Side-chain swaps in a nanobody against a thioredoxin-like protein

The starting design is a 117-residue nanobody that sets its CDR1 and CDR3 loops, along with part of its framework, against a loop-rich surface of a thioredoxin-like fold domain-containing protein from Desulfofundulus.

Target sequence: MGKRVNILIFGTTPPCQKCLQAEKEARQAAARFPPGEVAVEKQDALSETGQKYGIVITPAVVMNGRVVSAGRLLKEPELVELIRKEMGD

Starting binder: QVQLQESGGGLVEAGGSLRLSCLGSGLNFGRYTWGWFRQAPGKEREFVASISPSGGRTNYADSVKGRFTISRDNAKNTVYLQMSSLKPEDTAVYYCAGPDNSDRIVWGQGTQVTVSS

Here is the predicted structure of the unmutated complex.
Amino acid sequence: MGKRVNILIFGTTPPCQKCLQAEKEARQAAARFPPGEVAVEKQDALSETGQKYGIVITPAVVMNGRVVSAGRLLKEPELVELIRKEMGD
Amino acid sequence: QVQLQESGGGLVEAGGSLRLSCLGSGLNFGRYTWGWFRQAPGKEREFVASISPSGGRTNYADSVKGRFTISRDNAKNTVYLQMSSLKPEDTAVYYCAGPDNSDRIVWGQGTQVTVSS
């Protein structure tokens, strides 16, 4: 069974324009996989979890505890590739 | 240049109260959620409290819930942390933080709070 992938999208509250797009791209990428294998959650960069990862610029993307992007918008195709790598594909 | 200035720290006896202030200059203060954080000697910086743009939504770390209250005055570009029933374990440097106009998180220099028993 492949590894489940959890994606955290960190942004401002209310979300900035890039933060909205980052969430959209991540949810579109997750939708390319079977239900339950990829989860996407957004959080505020100033949350307890955001401090844990040292988020200093938004949007930021954390995949299974590893920061994969900060300040740069990851588009759906790149996110799909990163998800596949995380799963062991 | 975006700057945050904390004030209101000091030495206080256990059970006492302090009110911290964070003044933001050069920021779109009223647009975003802002927060208070703290770092005790030898420990990682931890979340204390956050407040929504309108002030209608607040969040607190479990360790301070019921004792600390975050508030804001957007006309004065200021966020407050009212600390009550202080304990020695609340001793730390307290920082405020929030987004600047470029979506970067800006941190203040910190204000020392020392709670003696």
């Amino acid at each position: 069974m492949g590894k489940r992938v959890n994606i955290l999208i960190f942004g401002t509250t209310p979300p900035c324009q890039k933060c909205l797009q980052a969430e959209k791209e991540a949810r579109q990428a997750a939708a390319r996989f079977p239900p339950g294998e990829v989860a996407v959650e957004k959080q505020d960069a100033l949350s307890e979890t955001g401090q844990k990862y040292g988020i200093v610029i938004t949007p930021a993307v954390v995949m299974n505890g590893r920061v994969v992007s900060a300040g740069r918008l990851l588009k759906e195709p790149e996110l799909v590739e990163l998800i596949r790598k995380e799963m062991g594909d | 240049q975006v700057q945050l200035q904390e004030s209101g720290g000091g030495l206080v006896e256990a059970g006492g109260s302090l009110r911290l202030s964070c003044l933001g200059s050069g920021l779109n203060f009223g647009r975003y959620t802002w927060g208070w954080f703290r770092q005790a000697p030898g420990k990682e910086r931890e979340f204390v409290a956050s407040i929504s743009p309108s002030g209608g939504r607040t969040n607190y770390a479990d360790s301070v819930k019921g004792r600390f209250t975050i508030s804001r005055d957007n006309a004065k570009n200021t966020v407050y942390l009212q600390m009550s029933s202080l304990k020695p374990e609340d001793t730390a440097v307290y920082y405020c933080a929030g987004p600047d106009n470029s979506d970067r998180i800006v941190w203040g220099q910190g204000t020392q709070v020392t709670v003696s028993s």

Every structure here, like every gain, loss or tie, is computed rather than measured. Numbering runs sequentially along each chain and follows no antibody scheme.

In CDR1, binder Tyr32 rests on target Thr12, and binder Thr33 shares a backbone hydrogen bond with target Thr13. Framework residues Phe37, Arg45 and Phe47 together cover target Leu46, Glu48 and Gln51. In CDR3, Pro99 meets target Thr12, Asp103 touches target Cys16 and hydrogen-bonds to target Thr58, and Arg104 lies against target Ile57. Binder Ile105 sits among target Ala45, Leu46 and Val56, pairing backbones with the last. Each mutant is compared with the parent sequence, meaning the best design so far.

Modelling D103E against the target places it level with the parent sequence. The longer glutamate keeps target Cys16 and the hydrogen bonds to Thr58 and also reaches Thr12, while binder Arg45 leaves target Gln51. The extra reach brings no net benefit, so aspartate stays.

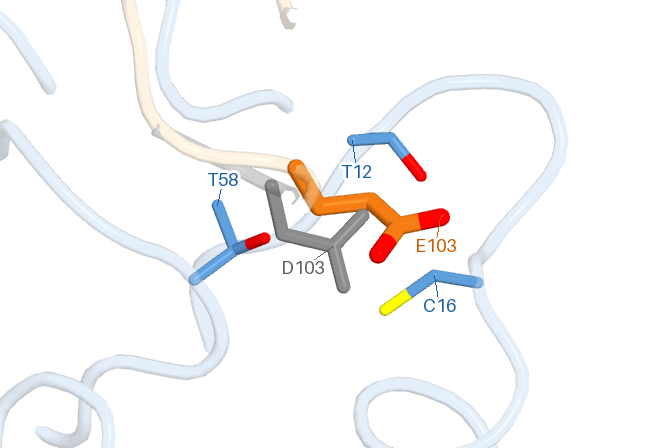
D103E beside target Thr12, Cys16 and Thr58, with the old side chain gray, the new one orange and target residues blue. Throughout, dashed lines are the polar contacts of just the one model drawn; the text counts only contacts that most of the models share.

The mutant carrying P99R is predicted to underperform the parent sequence. Proline lies against target Thr12, whereas the arginine mutant cannot be placed reliably. A flexible, charged chain may suit this spot poorly, though there are no contacts to confirm it.

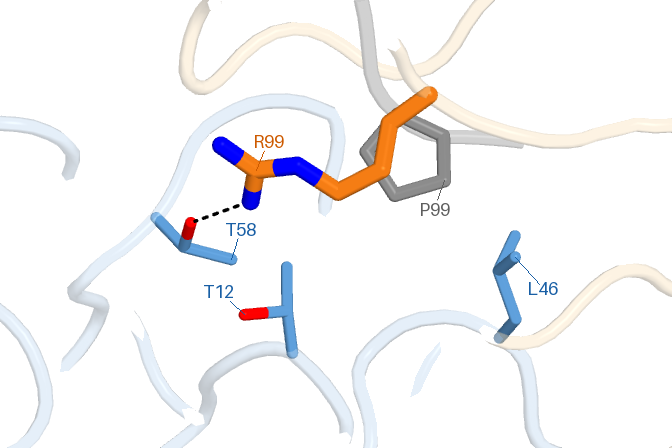
P99R with target Thr12, Leu46 and Thr58.

Against the parent sequence, W34I is predicted to leave binding about unchanged. Either side chain at this CDR1 position only grazes target Leu46. Binder Asp103 gains packing against target Thr58 as binder Tyr32 loses target Thr12, and the swap is set aside.

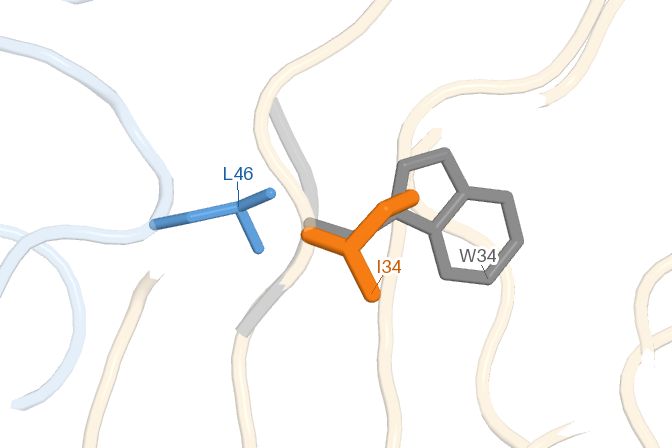
W34I with target Leu46.

For this binder, I105T greatly hinders predicted binding, and no dependable bound arrangement emerges. Isoleucine fills a nonpolar patch formed by target Ala45, Leu46 and Val56. The smaller threonine probably covers less of it and introduces a hydroxyl that is costly to bury.

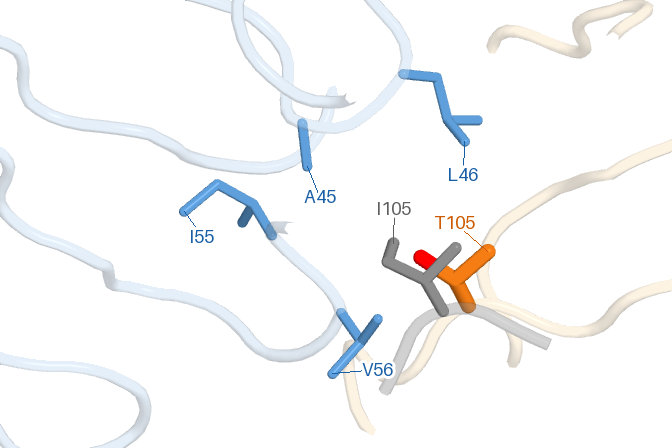
I105T with target Ala45, Leu46, Ile55 and Val56.

With Y32N, the binder is expected to bind more weakly than the parent sequence. The tyrosine leans on target Thr12, but the mutant's placement is uncertain. A short amide may be unable to replace the ring's broad surface.

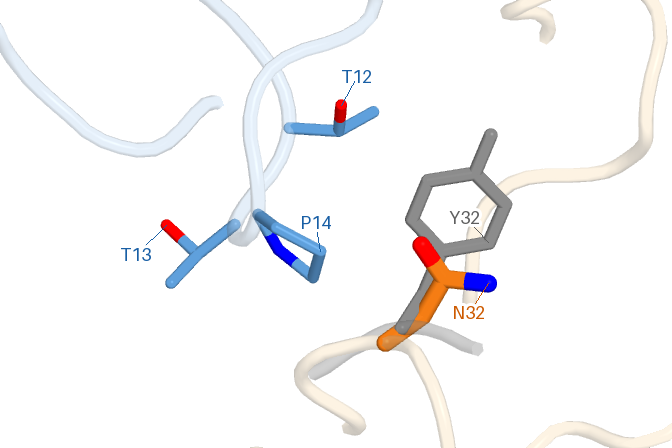
Y32N with target Thr12, Thr13 and Pro14.

The prediction for S50M places it above the parent sequence. Serine at this CDR2 position has no consistent partner, while methionine reaches target Ser47. Binder Thr33 and Phe47 gain target Asp44 and Ser47 respectively, although binder Arg45 loses target Gln51 and binder Ile105 loses target Ala45. The longer side chain plausibly fills a gap, and S50M joins the parent sequence.

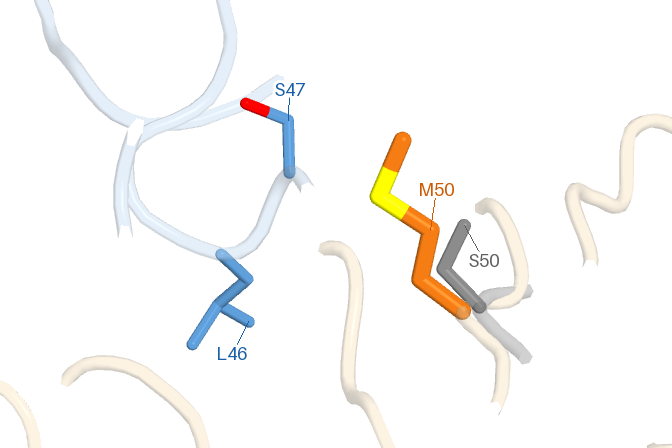
S50M with target Leu46 and Ser47.

Carrying R104F, the binder roughly matches the parent sequence in modelled binding. Both arginine and phenylalanine lie against target Ile57, suggesting that this contact uses their carbon surface and has little need of a charge. Arginine is kept.

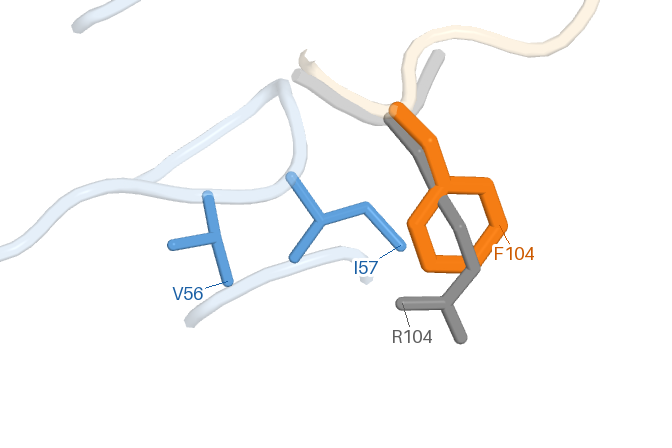
R104F with target Val56 and Ile57.

Relative to the parent sequence, Y32L is predicted to make a far poorer binder. Leucine gives up the tyrosine's contact with target Thr12 and merely brushes Thr13. Being hydrophobic does not seem to be enough here.

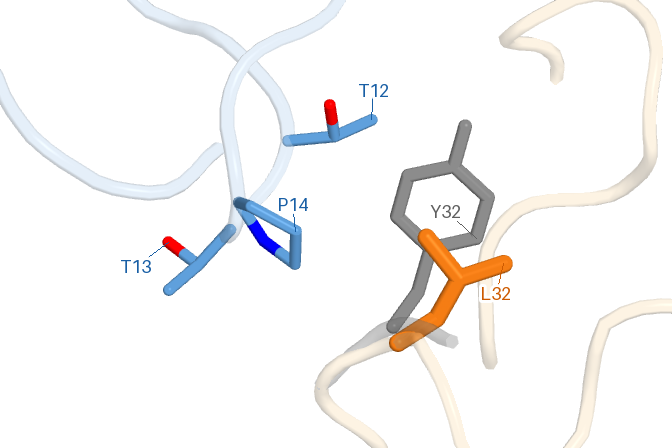
Y32L with target Thr12, Thr13 and Pro14.

The swap A97V, at the base of CDR3, sharply reduces computed binding. Valine presses on target Leu46, which alanine hardly reaches, and binder Ile105 regains target Ala45. However, binder Thr33 loses target Asp44, and binder Phe47 and Met50 both lose target Ser47. Added bulk at one point may prop the neighbouring surfaces apart.

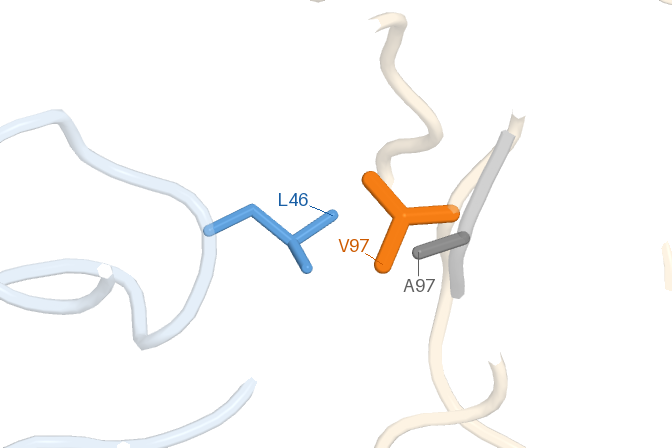
A97V with target Leu46.

The Y32M mutant is expected to bind less strongly than the parent sequence. Methionine skims target Thr13 and Pro14 without replacing the packing on Thr12, and binder Thr33 loses target Asp44. A flexible chain appears to be a poor substitute for the flat ring.

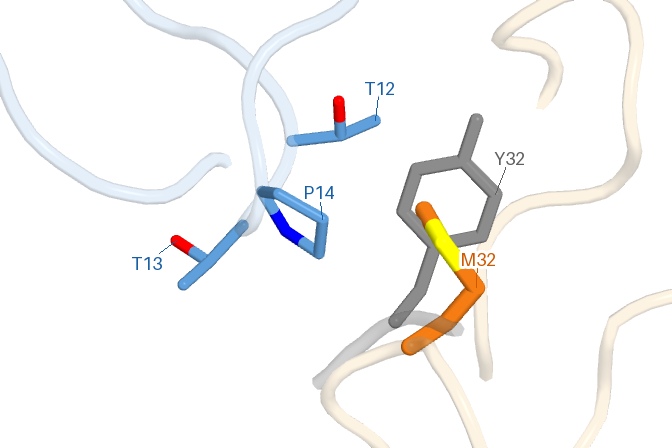
Y32M with target Thr12, Thr13 and Pro14.

Modelling puts G98L far below the parent sequence. This CDR3 glycine sits just within reach of target Leu46, and with leucine the complex has no trustworthy arrangement. There may be no room for a side chain, or the loop may need glycine's backbone freedom.

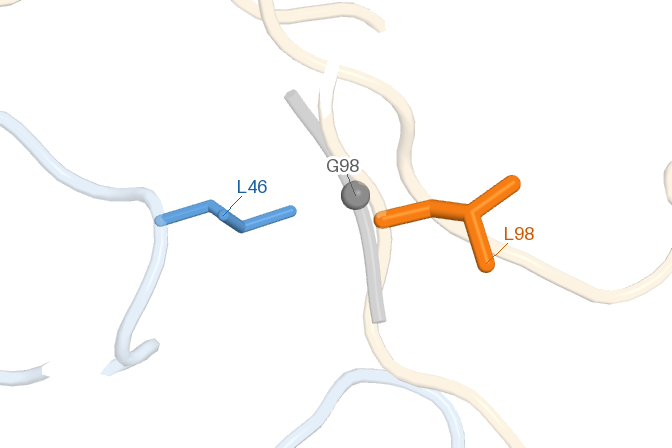
G98L with target Leu46.

The binder bearing I105M falls short of the parent sequence in predicted binding. Methionine retains target Leu46 and Val56, keeps the backbone hydrogen bond and adds target Ala45. The contacts do not explain the decline, although ordering a more flexible chain could carry a cost.

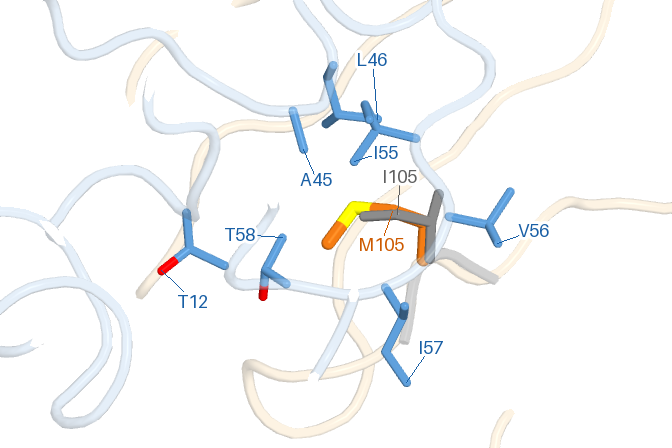
I105M amid target residues including Ala45, Leu46 and Val56.

Against the parent sequence, T33I is predicted to leave a much weaker binder. Threonine pairs backbones with target Thr13 and touches target Asp44, while the mutant cannot be positioned with confidence. Isoleucine replaces the hydroxyl with a larger nonpolar group, probably an awkward neighbour for that aspartate.

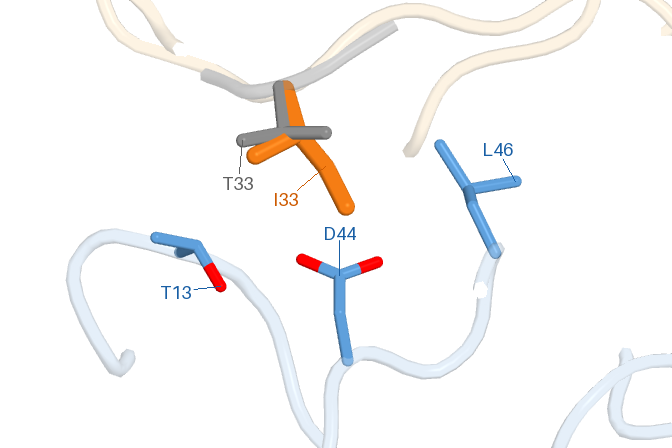
T33I laid onto the parent sequence's pose, with target Thr13, Asp44 and Leu46.

For this binder, I105L is computed to be roughly neutral. Leucine preserves the packing on target Leu46 and Val56 and the backbone bond to Val56. The patch seems to accept either branched hydrocarbon of this size, and isoleucine remains.

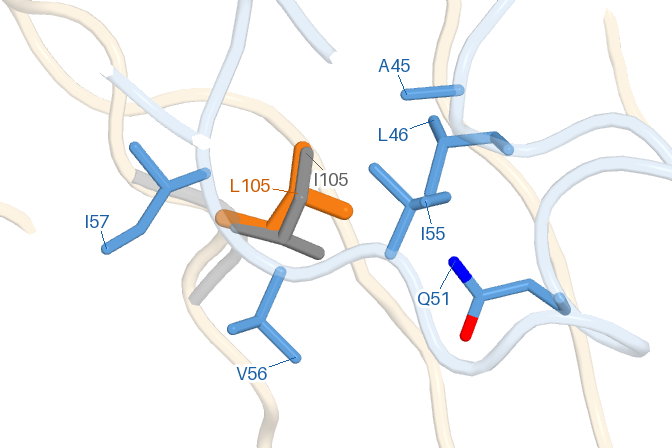
I105L amid target residues including Ala45, Leu46 and Val56.

With D103F, the binder is expected to bind more strongly than the parent sequence. In the current parent, aspartate offers only backbone hydrogen bonds to target Thr58. Phenylalanine keeps those and settles against target Thr12 and Cys16, while binder Tyr32 gains target Pro14. Glutamate reaches the same two residues in the starting design without benefit, so the uncharged ring probably suits them better. D103F is carried forward with S50M.

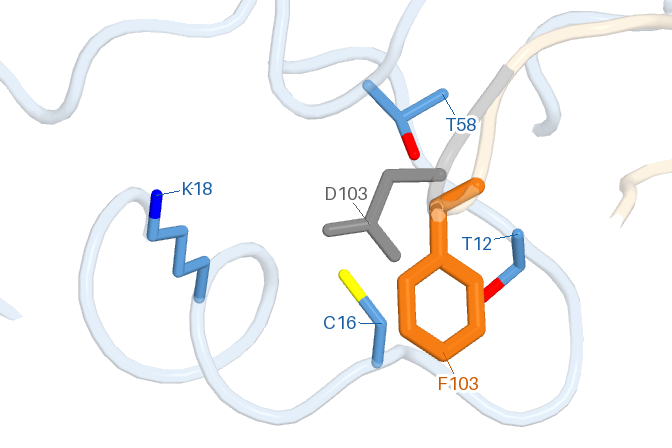
D103F with target Thr12, Cys16, Lys18 and Thr58.

The calculation for Y32R ranks it far below the parent sequence. Arginine keeps target Pro14 but loses Thr12. Binder Thr33 trades packing on target Asp44 for Thr13 and Leu46, and binder Pro53 gains target Thr13, yet binder Phe103 loses target Thr12 and its backbone pairing with target Thr58. The tyrosine may therefore help seat CDR3 as well as its own loop.

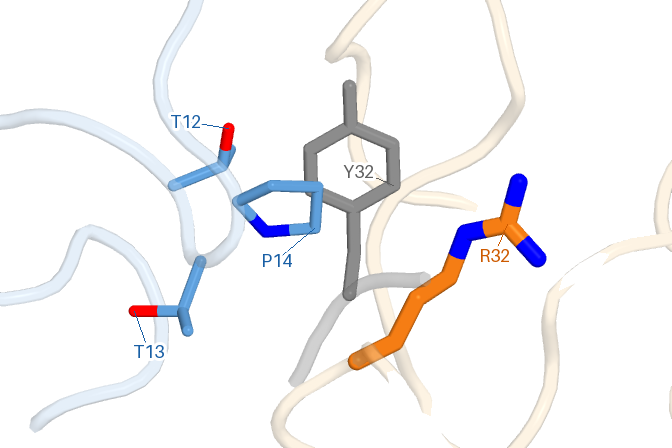
Y32R with target Thr12, Thr13 and Pro14.

The mutant carrying P99Y is predicted to outperform the parent sequence. Tyrosine keeps proline's contact with target Thr12 and extends across target Asp44, Ala45 and Leu46, hydrogen-bonding to Asp44 and to the backbone of the other two. Binder Thr33 gains a hydrogen bond to target Asp44 and contact with Leu46, and binder Ile105 recovers target Ala45, though binder Met50 loses a contact with target Leu46. A rigid ring with a polar tip seems to fit where arginine does not, and P99Y is kept.

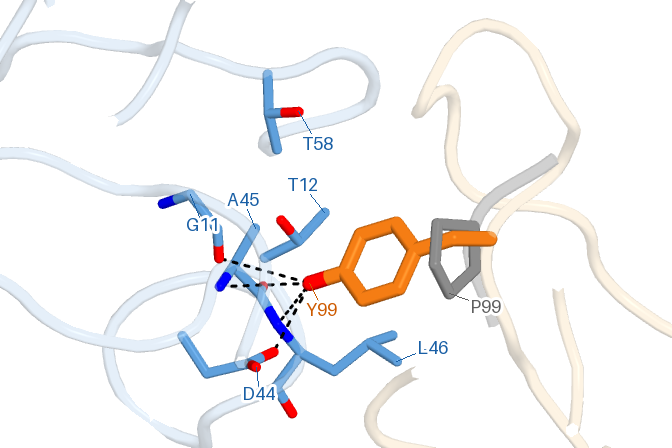
P99Y with target Gly11, Thr12, Asp44, Ala45, Leu46 and Thr58.

The best design overall combines S50M, D103F and P99Y. It is predicted to bind far better than the starting design, and its interface is modelled with confidence.

Final binder: QVQLQESGGGLVEAGGSLRLSCLGSGLNFGRYTWGWFRQAPGKEREFVAMISPSGGRTNYADSVKGRFTISRDNAKNTVYLQMSSLKPEDTAVYYCAGYDNSFRIVWGQGTQVTVSS

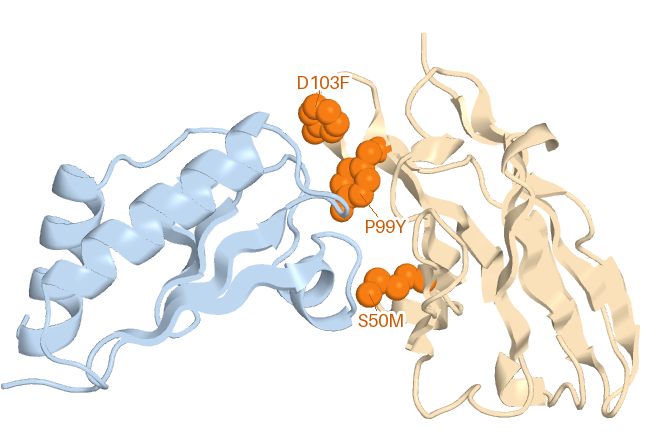
The whole final complex, with the target pale blue, the binder pale orange and the side chains that differ from the start as orange spheres.

The predictions favor a binder that covers target Thr12 and the stretch from Asp44 to Ser47 while keeping backbone hydrogen bonds to target Thr13, Val56 and Thr58. Aromatic binder residues gather around target Thr12: Tyr32 also covers target Pro14, Phe103 reaches target Cys16, and Tyr99 adds hydrogen bonds around target Asp44. Binder position 33 appears to suit a small, polar threonine, position 50 a methionine long enough to reach target Ser47, and position 105 an isoleucine or leucine. Framework Phe37, Phe47 and Trp107 complete the modelled interface around target Leu46 to Gln51, though no swap tests them.

The predictions disfavor replacing binder Tyr32 with asparagine, leucine, methionine or arginine, and adding bulk at binder positions 97 and 98 beside target Leu46. They also weigh against isoleucine at 33, arginine at 99, and threonine or methionine at 105, whereas positions 34 and 104 each tolerate the one swap tried. An added contact alone does not ensure better predicted binding, so each swap is best judged by its effect on the whole interface.